User: The target is a conserved domain protein from Enterobacterales, and the binder is an antibody Fv.

Target: MKLIYCKFFKKKMPQLESQPFPGKLGKRIFYEISKEAWNFWIVQQTILINEKNIDVSSKENREFLMKKMEDFFFLK

Starting design: VH: EVQLVQSGAEVKKPGASVKVSCKASGYTFTDDNIHWVRQAPGQGLEWIGGIDPKSGSSVYRRKFQGRVTMTADTSTSTVYMELSSLRSEDTAVYYCARTTDEIPLDVWGQGTLVTVSS VL: DVQVTQSPSSLSASVGDRVTITCRSSQSLGRSDEYATYSWYLHKPGKAPQLLIYEASNRASGVPDRFSGSGSGTDFTLTISSLQPEDFATYYCMQSLGPLYTFGQGTKVEIK

Here is the predicted structure of the unmutated complex.
Amino acid sequence: MKLIYCKFFKKKMPQLESQPFPGKLGKRIFYEISKEAWNFWIVQQTILINEKNIDVSSKENREFLMKKMEDFFFLK
Amino acid sequence: EVQLVQSGAEVKKPGASVKVSCKASGYTFTDDNIHWVRQAPGQGLEWIGGIDPKSGSSVYRRKFQGRVTMTADTSTSTVYMELSSLRSEDTAVYYCARTTDEIPLDVWGQGTLVTVSS
Amino acid sequence: DVQVTQSPSSLSASVGDRVTITCRSSQSLGRSDEYATYSWYLHKPGKAPQLLIYEASNRASGVPDRFSGSGSGTDFTLTISSLQPEDFATYYCMQSLGPLYTFGQGTKVEIK
């Protein structure tokens, strides 16, 4: 398991096993965000979806969640 | 000398919004984050959220998500926190504080008293 | 959400006493607990909070040597080796989990 510098936790931590989704953001997350930070976001996203009753079939809502994910991981 | 100077006290009615400003000086504004923390009377410190002034990205404590918005104006080196749908329990002193890459909340503003009363 | 508990909630001590305040995270985040960091703040009535300790044990600039921090895992300690009259304040620990911050409930230190 490869170690990377996780920008969320600011420590060297295990990398994800593969790029989580295609595109520039998915690639950035693969190289800069640890497996633990990814798993933490998945829990937070689930809570957000349930508390706000977010319909994930909506394109607008998926774009909102993508933006919140980016903000969550990459706040300096 | 790093300094954070906040706007003055506010009195609001329930249901209104408040926007508090925090002007930074003595460092490169876009290098560090600004977070907001409040203290209600007789209570402890409570983190609200933070903003990266360079990108405008923000994160909020879950209980405030949907009621708080943080923005930054790089031309004036000022961060704003707006809290909407005010309730009496939002009465508190609101602080802004800087977080560097290494040190959380190292420099604090003087605080802004927000009073929510009918 | 993470809960951070300080002990004691309040204490009274004499000038010169050694004072110890503890901070504990009561909620597991799995392996993420290993990556949380802790800081300590002093808050006096009418003043802004002041950073004392960051990353568990690093003393902030200008903080007197009598303040020290220690701990690991989920248990952290602030020690004041010889309490001074100006140390009357409420003390807060804060957990940092990336950009997410959680304060303890505070410990009020009264000096007689």

How does this design sit on the target?

Reply: Every structure and binding outcome here is computed, and none is measured. Numbering runs sequentially along each chain. Binder residues carry VH or VL; all others are the target's.

VH Thr30, VH Asn33 and VH Asp52 hydrogen-bond to the C-terminal Lys76, and VH Ser57 to Asp71. Salt bridges join VH Asp101 to Lys10 and framework residue VH Arg62 to Glu51. The VL loops cover a largely aromatic surface that includes Phe8, Phe9 and Phe40.

User: What does VL R31G do?

Reply: Predicted affinity increases greatly, making this the incumbent, the best design so far and the base for the next step. The CDR-L1 arginine only grazes Glu36, and glycine makes no lasting contact. Elsewhere, VH Arg62 and the VL Leu29 backbone gain hydrogen bonds to Gln44, and VL Ser32 meets Phe40. The loop may settle differently, but the mutated residue's own contacts don't explain the gain.

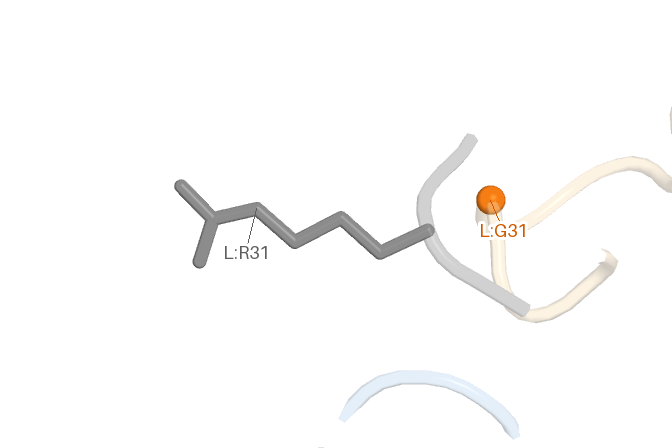
VL R31G, with the old side chain gray and the new residue orange; target residues, blue in close-ups, are too distant to appear here. Throughout, dashed lines are the polar contacts of just the one model drawn; the discussion ignores those that don't recur across predictions.

User: And VH S57R?

Reply: The design is more likely to bind, by the model, and becomes the incumbent. Serine in CDR-H2 reaches only Asp71, whereas arginine forms salt bridges with Glu70 and Asp71 and lies against Phe74 and Leu75. A long, positive side chain seems to suit this acidic helix end, despite Arg28 and Lys67 nearby.

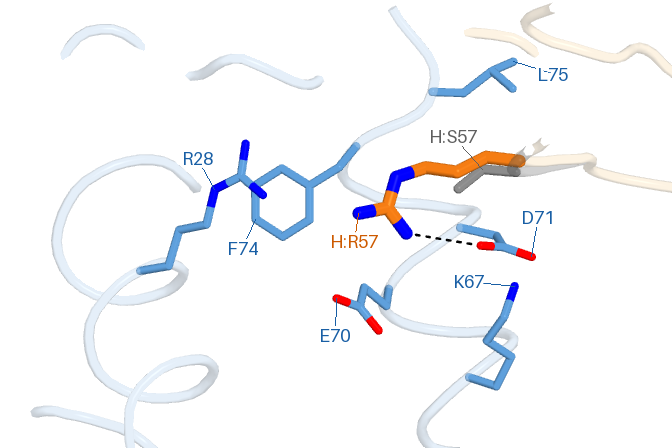
VH S57R with target Arg28, Lys67, Glu70, Asp71, Phe74 and Leu75.

User: What about VL L100I?

Reply: Predicted affinity holds about level, so the incumbent stays. Leucine in CDR-L3 touches Phe40 and Phe72, while isoleucine, branching nearer the backbone, keeps only Phe72. This position's contact with Phe40 appears dispensable.

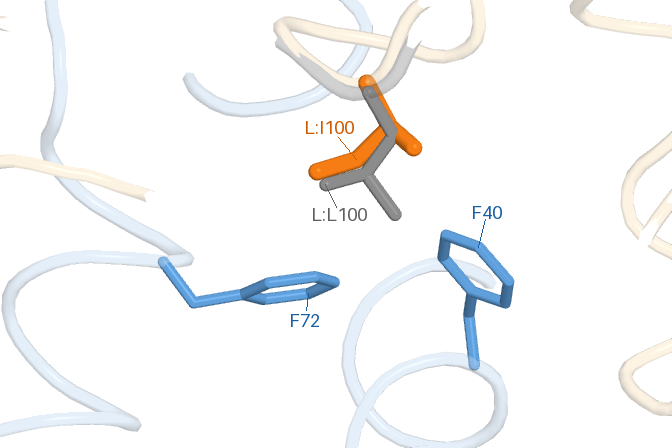
VL L100I with target Phe40 and Phe72.

User: How does VH S58T/VL G31R fare?

Reply: By the model, it is about as likely to bind, and neither mutation is kept. Threonine, like serine, skims Lys68, Asp71 and Leu75, and the restored arginine brushes Glu36. VL Leu29 loses Ile47 and VL Pro99 loses Leu75. The contacts leave unexplained why arginine's return costs so little in this setting.

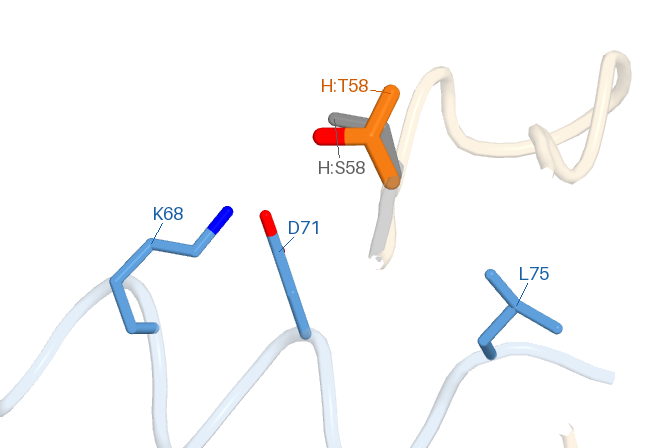
VH S58T with target Lys68, Asp71 and Leu75.

User: What happens with VH V59Y?

Reply: Predicted affinity decreases sharply, and valine stays. Valine sits lightly beside Asp71, Phe72 and Leu75; tyrosine presses against Trp41, Lys68, Asp71 and Phe72. Although some contacts form elsewhere, VH Asp52 and VH Arg57 both lose Leu75, and VH Arg62 loses its bond to Gln44. The ring plausibly makes room at its neighbours' expense.

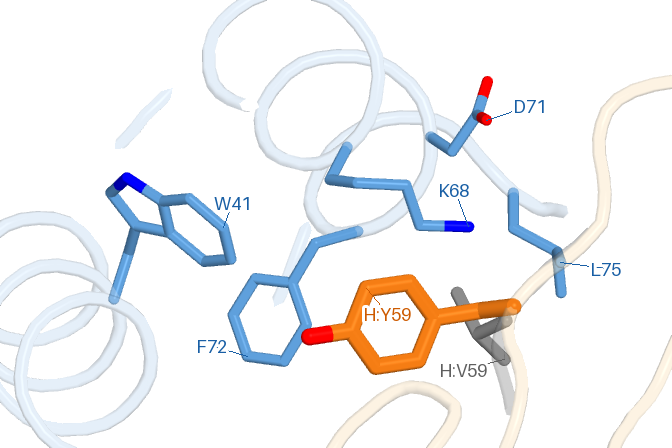
VH V59Y with target Trp41, Lys68, Asp71, Phe72 and Leu75.

User: And VH D52F/D101Y?

Reply: This variant is far less likely to bind, by the model, and is dropped. In the incumbent, VH Asp52 holds Lys76 through a salt bridge and a hydrogen bond to its backbone, while VH Asp101 in CDR-H3 pairs with Lys10. Aromatic rings cannot replace those charges, which may explain the loss. The variant cannot be placed reliably, however, and neither mutation is isolated.

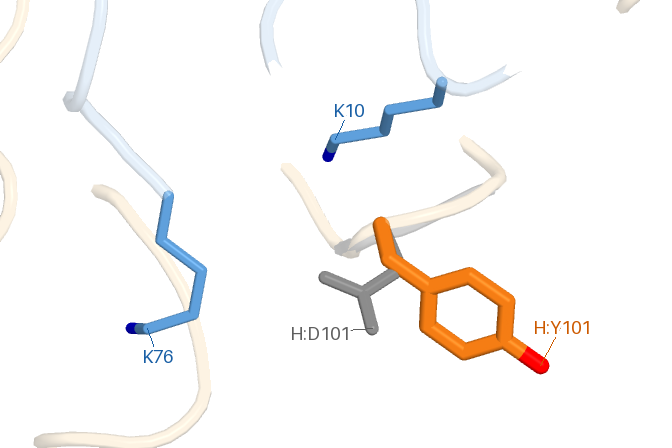
VH D101Y overlaid on the incumbent's pose, with target Lys10 and Lys76.

User: What comes of VH D52P/VL L97Y?

Reply: A large decrease in predicted affinity leaves the incumbent in place. Proline still touches Leu75 and Lys76 but lacks aspartate's polar bonds, and VH Arg57 loses packing against Asp71 and Leu75. In CDR-L3, tyrosine keeps leucine's contacts with Phe9 and Phe40, adding Phe8 and a hydrogen bond to Glu36. The losses around the C-terminus may outweigh those additions, though either mutation could be responsible.

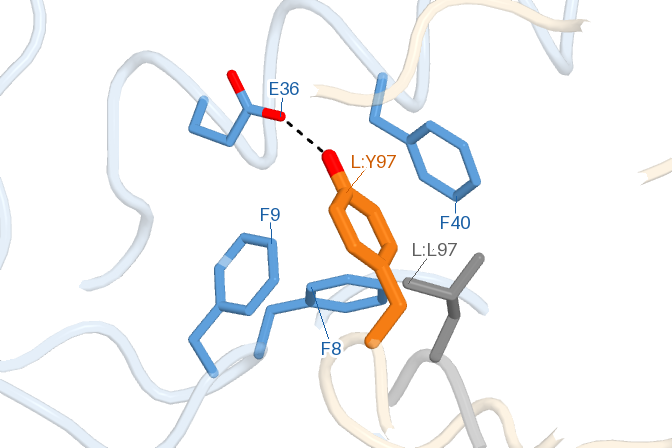
VL L97Y with target Phe8, Phe9, Glu36 and Phe40.

User: How about VH S58D/VL P99G?

Reply: Predicted affinity decreases, so both are set aside. Aspartate turns serine's faint contact with Lys68 into a salt bridge, but approaches the similarly charged Asp71. Glycine gives up most of proline's contact with Phe8 and Leu75, and VH Asp52 loses Leu75 and its bond to the Lys76 backbone. Repulsion, a looser CDR-L3, or both could contribute.

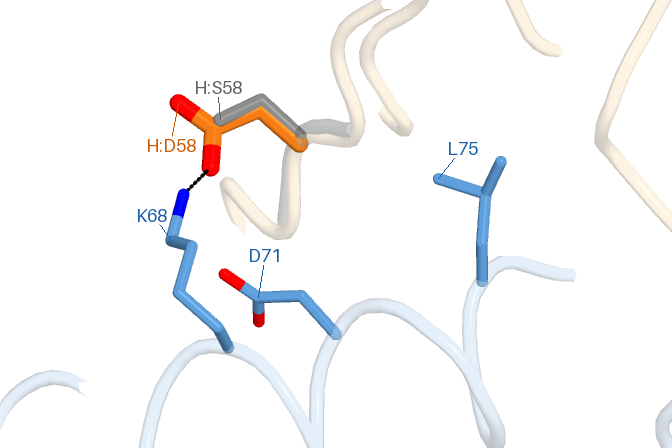
VH S58D with target Lys68, Asp71 and Leu75.

User: And VL L100M?

Reply: There is little change in predicted affinity, and leucine remains. Like isoleucine, methionine keeps Phe72 and lets go of Phe40, suggesting that several hydrophobic shapes serve here.

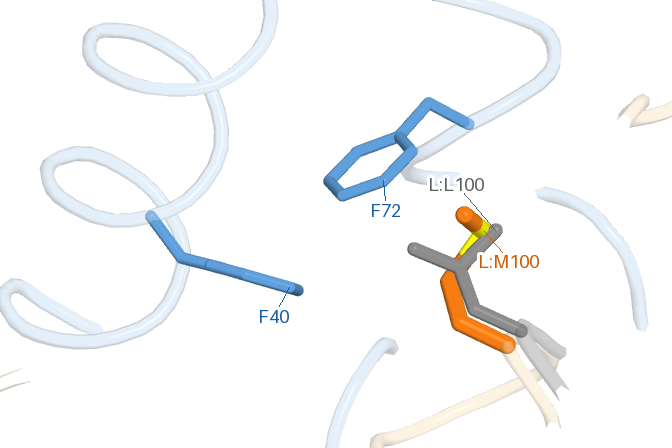
VL L100M with target Phe40 and Phe72.

User: What does VH K54E/S58T do?

Reply: Predicted affinity increases, and both mutations enter the incumbent. The CDR-H2 lysine hardly reaches Lys76, whereas glutamate rests against it in a salt bridge. Where serine made only glancing contact, threonine's backbone hydrogen-bonds to Lys68 and Asp71. VL Pro99 loses Leu75. Complementing the charge of Lys76 is an appealing explanation, but the credit belongs to the pair.

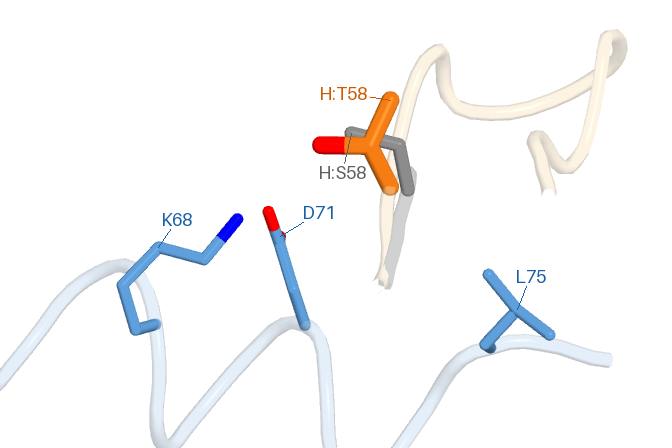
VH S58T with target Lys68, Asp71 and Leu75.

User: What about VL S32R?

Reply: The model finds binding about equally likely, so serine is retained. Arginine trades serine's contact with Phe40 for one with Glu36, without forming a salt bridge. It appears to be an even exchange.

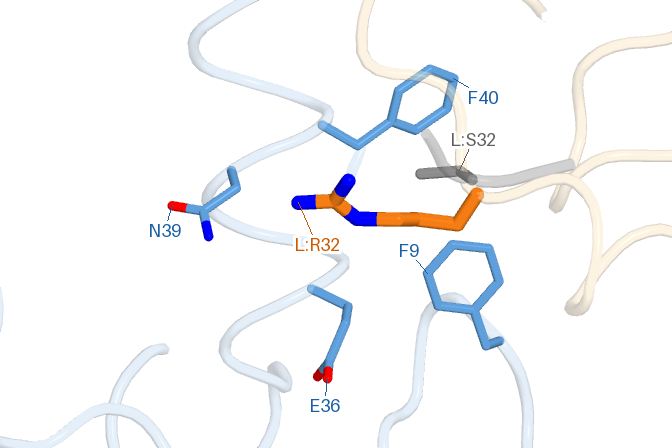
VL S32R with target Phe9, Glu36, Asn39 and Phe40.

User: How does VH N33D/VL S32L fare?

Reply: Predicted affinity decreases steeply, and the incumbent stands. Leucine adds Phe9 to serine's Phe40 contact. In CDR-H1, aspartate touches Leu75 but loses asparagine's hydrogen bond to the Lys76 backbone. VH Asp52 loses its own bond to that backbone, and VH Glu54 its packing against Lys76. Swapping a hydrogen-bond donor for another acid may unsettle this cluster, although the step doesn't separate the mutations.

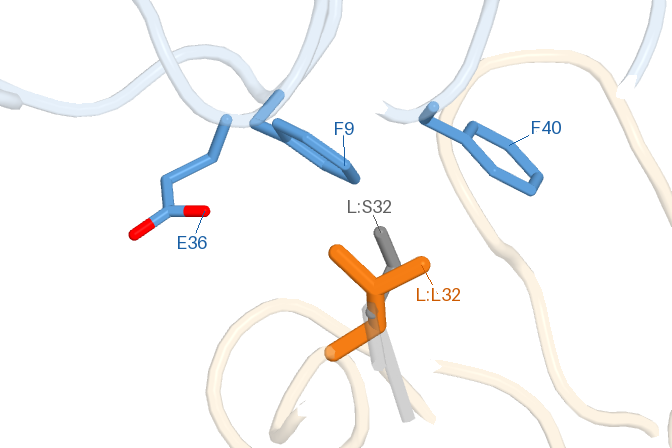
VL S32L with target Phe9, Glu36 and Phe40.

User: And VH T99D/VL S32L?

Reply: Predicted affinity is essentially unchanged, and neither is carried forward. VH Thr99 in CDR-H3 has no persistent target contact, nor does its replacement. Leucine again meets Phe9 and Phe40, and VL Pro99 regains Leu75. Since leucine is tolerated here, VH N33D is the likelier cause of the previous decrease.

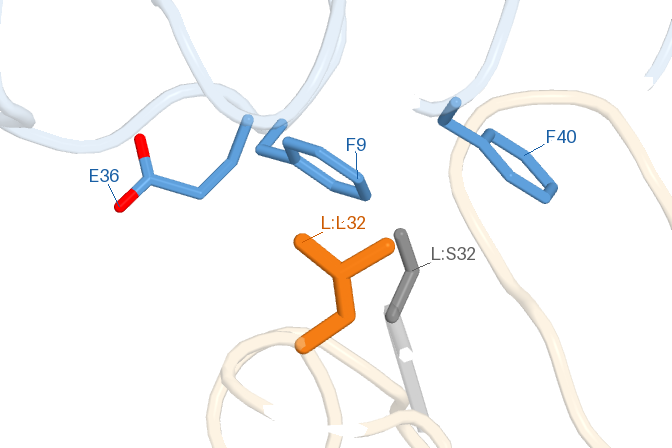
VL S32L with target Phe9, Glu36 and Phe40.

User: What happens with VH T30I/V59E?

Reply: The variant is less likely to bind, by the model, and is not kept. Isoleucine preserves threonine's hydrogen bond to Lys76, which uses the binder's backbone. Valine rests on Leu75 in this incumbent, while glutamate only skirts Asp71, Phe72 and Leu75. VH Arg62 loses its bond to Lys52 as VH Gln65 gains one to Lys68. An acid probably suits this acidic and hydrophobic patch poorly, though isoleucine may contribute.

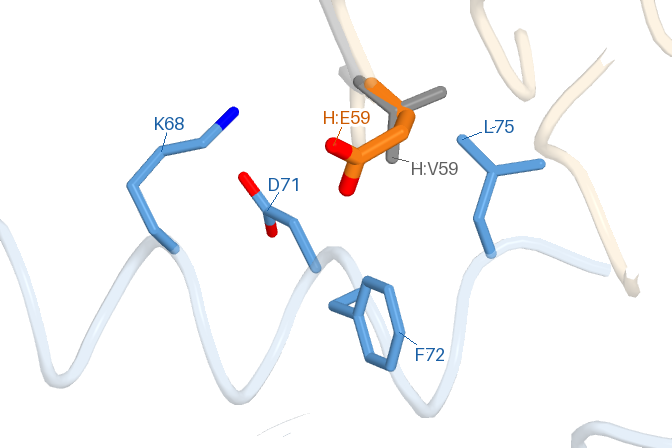
VH V59E with target Lys68, Asp71, Phe72 and Leu75.

User: How about VL G98D?

Reply: Predicted affinity decreases greatly, so glycine stays. It has only slight contact with Phe8, and the variant yields no dependable structure to compare. CDR-L3 may need glycine's small size or backbone freedom, but the contacts cannot settle that.

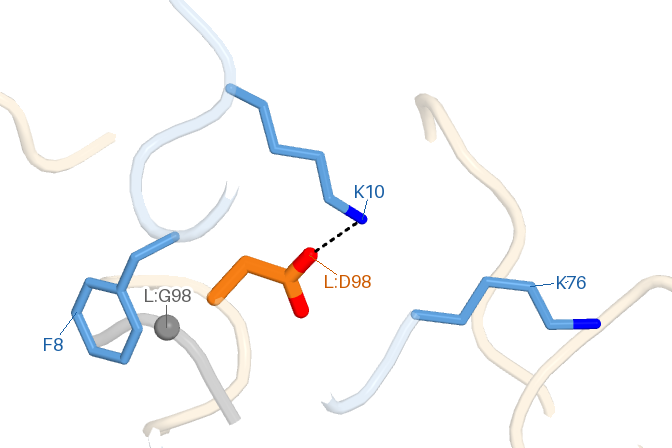
VL G98D with target Phe8, Lys10 and Lys76.

User: What comes of VH D52Y/VL G98V?

Reply: By the model, binding becomes far less likely, and both are discarded. Tyrosine removes the acid that holds Lys76, and valine adds bulk where glycine lay near Phe8. The variant's placement is too uncertain to give new contacts. The result fits earlier losses involving these positions without showing which matters more.

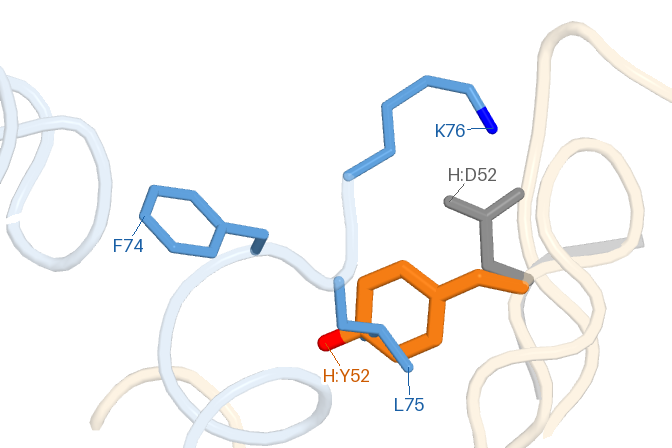
VH D52Y overlaid on the incumbent's pose, with target Phe74, Leu75 and Lys76.

User: And VH R57K?

Reply: Predicted affinity stays about the same, and the incumbent keeps arginine. Lysine retains the Glu70 salt bridge and lies along Asp71, Phe74 and Leu75, but loses the bridge to Asp71. Length and positive charge seem to matter more than the particular end group.

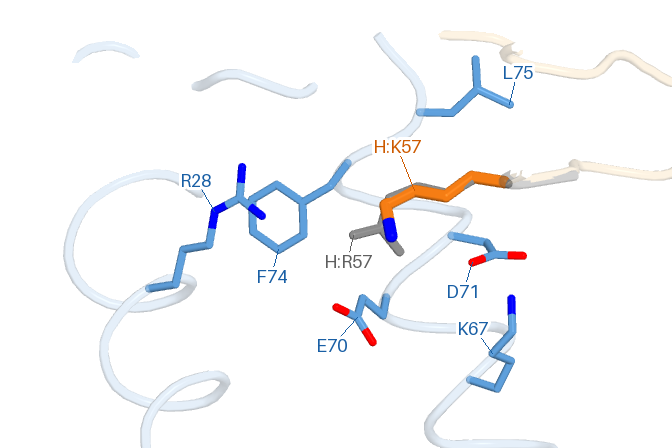
VH R57K with target Arg28, Lys67, Glu70, Asp71, Phe74 and Leu75.

User: What does VL G31Y do?

Reply: It leaves predicted affinity roughly level, so glycine remains. Glycine just grazes Glu36 in the incumbent. Tyrosine reaches Phe40, but VL Ser32 loses that same ring and VH Arg62 its bond to Lys52, so gains and losses may cancel.

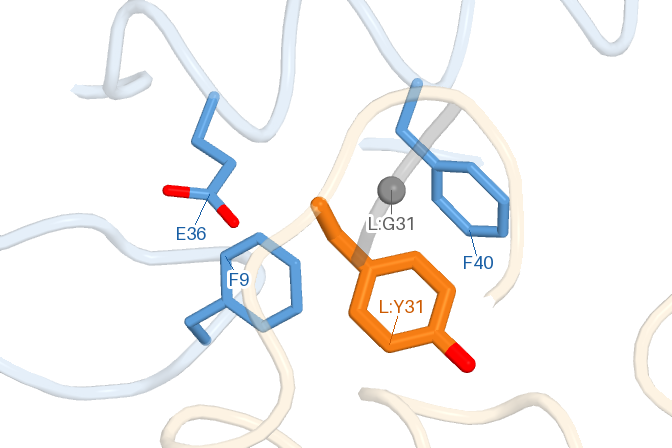
VL G31Y with target Phe9, Glu36 and Phe40.

User: Which design ranks highest overall?

Reply: The one carrying VH K54E/S57R/S58T and VL R31G. Its predicted affinity is far above the starting design's, and its interface is modelled with confidence.

Final design: VH: EVQLVQSGAEVKKPGASVKVSCKASGYTFTDDNIHWVRQAPGQGLEWIGGIDPESGRTVYRRKFQGRVTMTADTSTSTVYMELSSLRSEDTAVYYCARTTDEIPLDVWGQGTLVTVSS VL: DVQVTQSPSSLSASVGDRVTITCRSSQSLGGSDEYATYSWYLHKPGKAPQLLIYEASNRASGVPDRFSGSGSGTDFTLTISSLQPEDFATYYCMQSLGPLYTFGQGTKVEIK

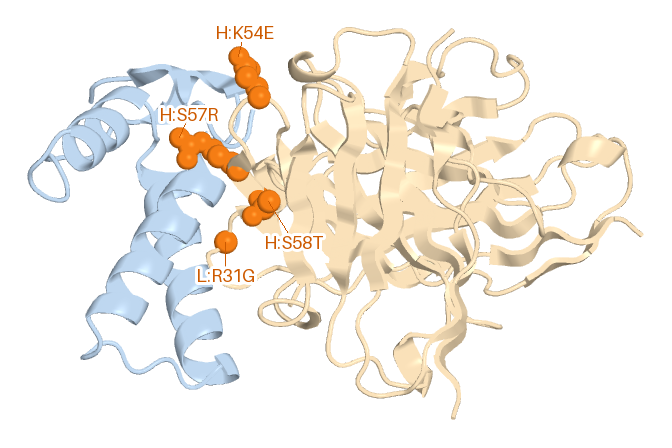
The whole final complex, target pale blue and binder pale orange, with side chains that differ from the start as orange spheres.

User: What does this target want from a binder?

Reply: The predictions favor a polar grip on Lys76, with hydrogen bonds from VH Asn33 and the VH Thr30 backbone, and negative charge from VH Asp52 and VH Glu54. Beside Glu70 and Asp71, they favor a long, positive side chain at VH 57, next to VH Thr58 and the compact, hydrophobic VH Val59. The best design also keeps VH Asp101 paired with Lys10 and VH Arg62 with Glu51.

Over the target's phenylalanines, it keeps the nonpolar surfaces of VL Tyr35, VL Leu97 and VL Pro99, with leucine, isoleucine or methionine serving at VL 100. VL 32 is permissive. Glycine at VL 31 is strongly favored in the starting design, though later variants tolerate larger residues there.

The predictions argue against replacing VL Gly98 or putting tyrosine at VH 59. On the weaker evidence of paired mutations, they also disfavor replacing VH Asp52, VH Asp101 or VL Pro99, and adding acids at VH 33, VH 58 or VH 59. Extra contacts at one position are a poor guide when its neighbours lose theirs.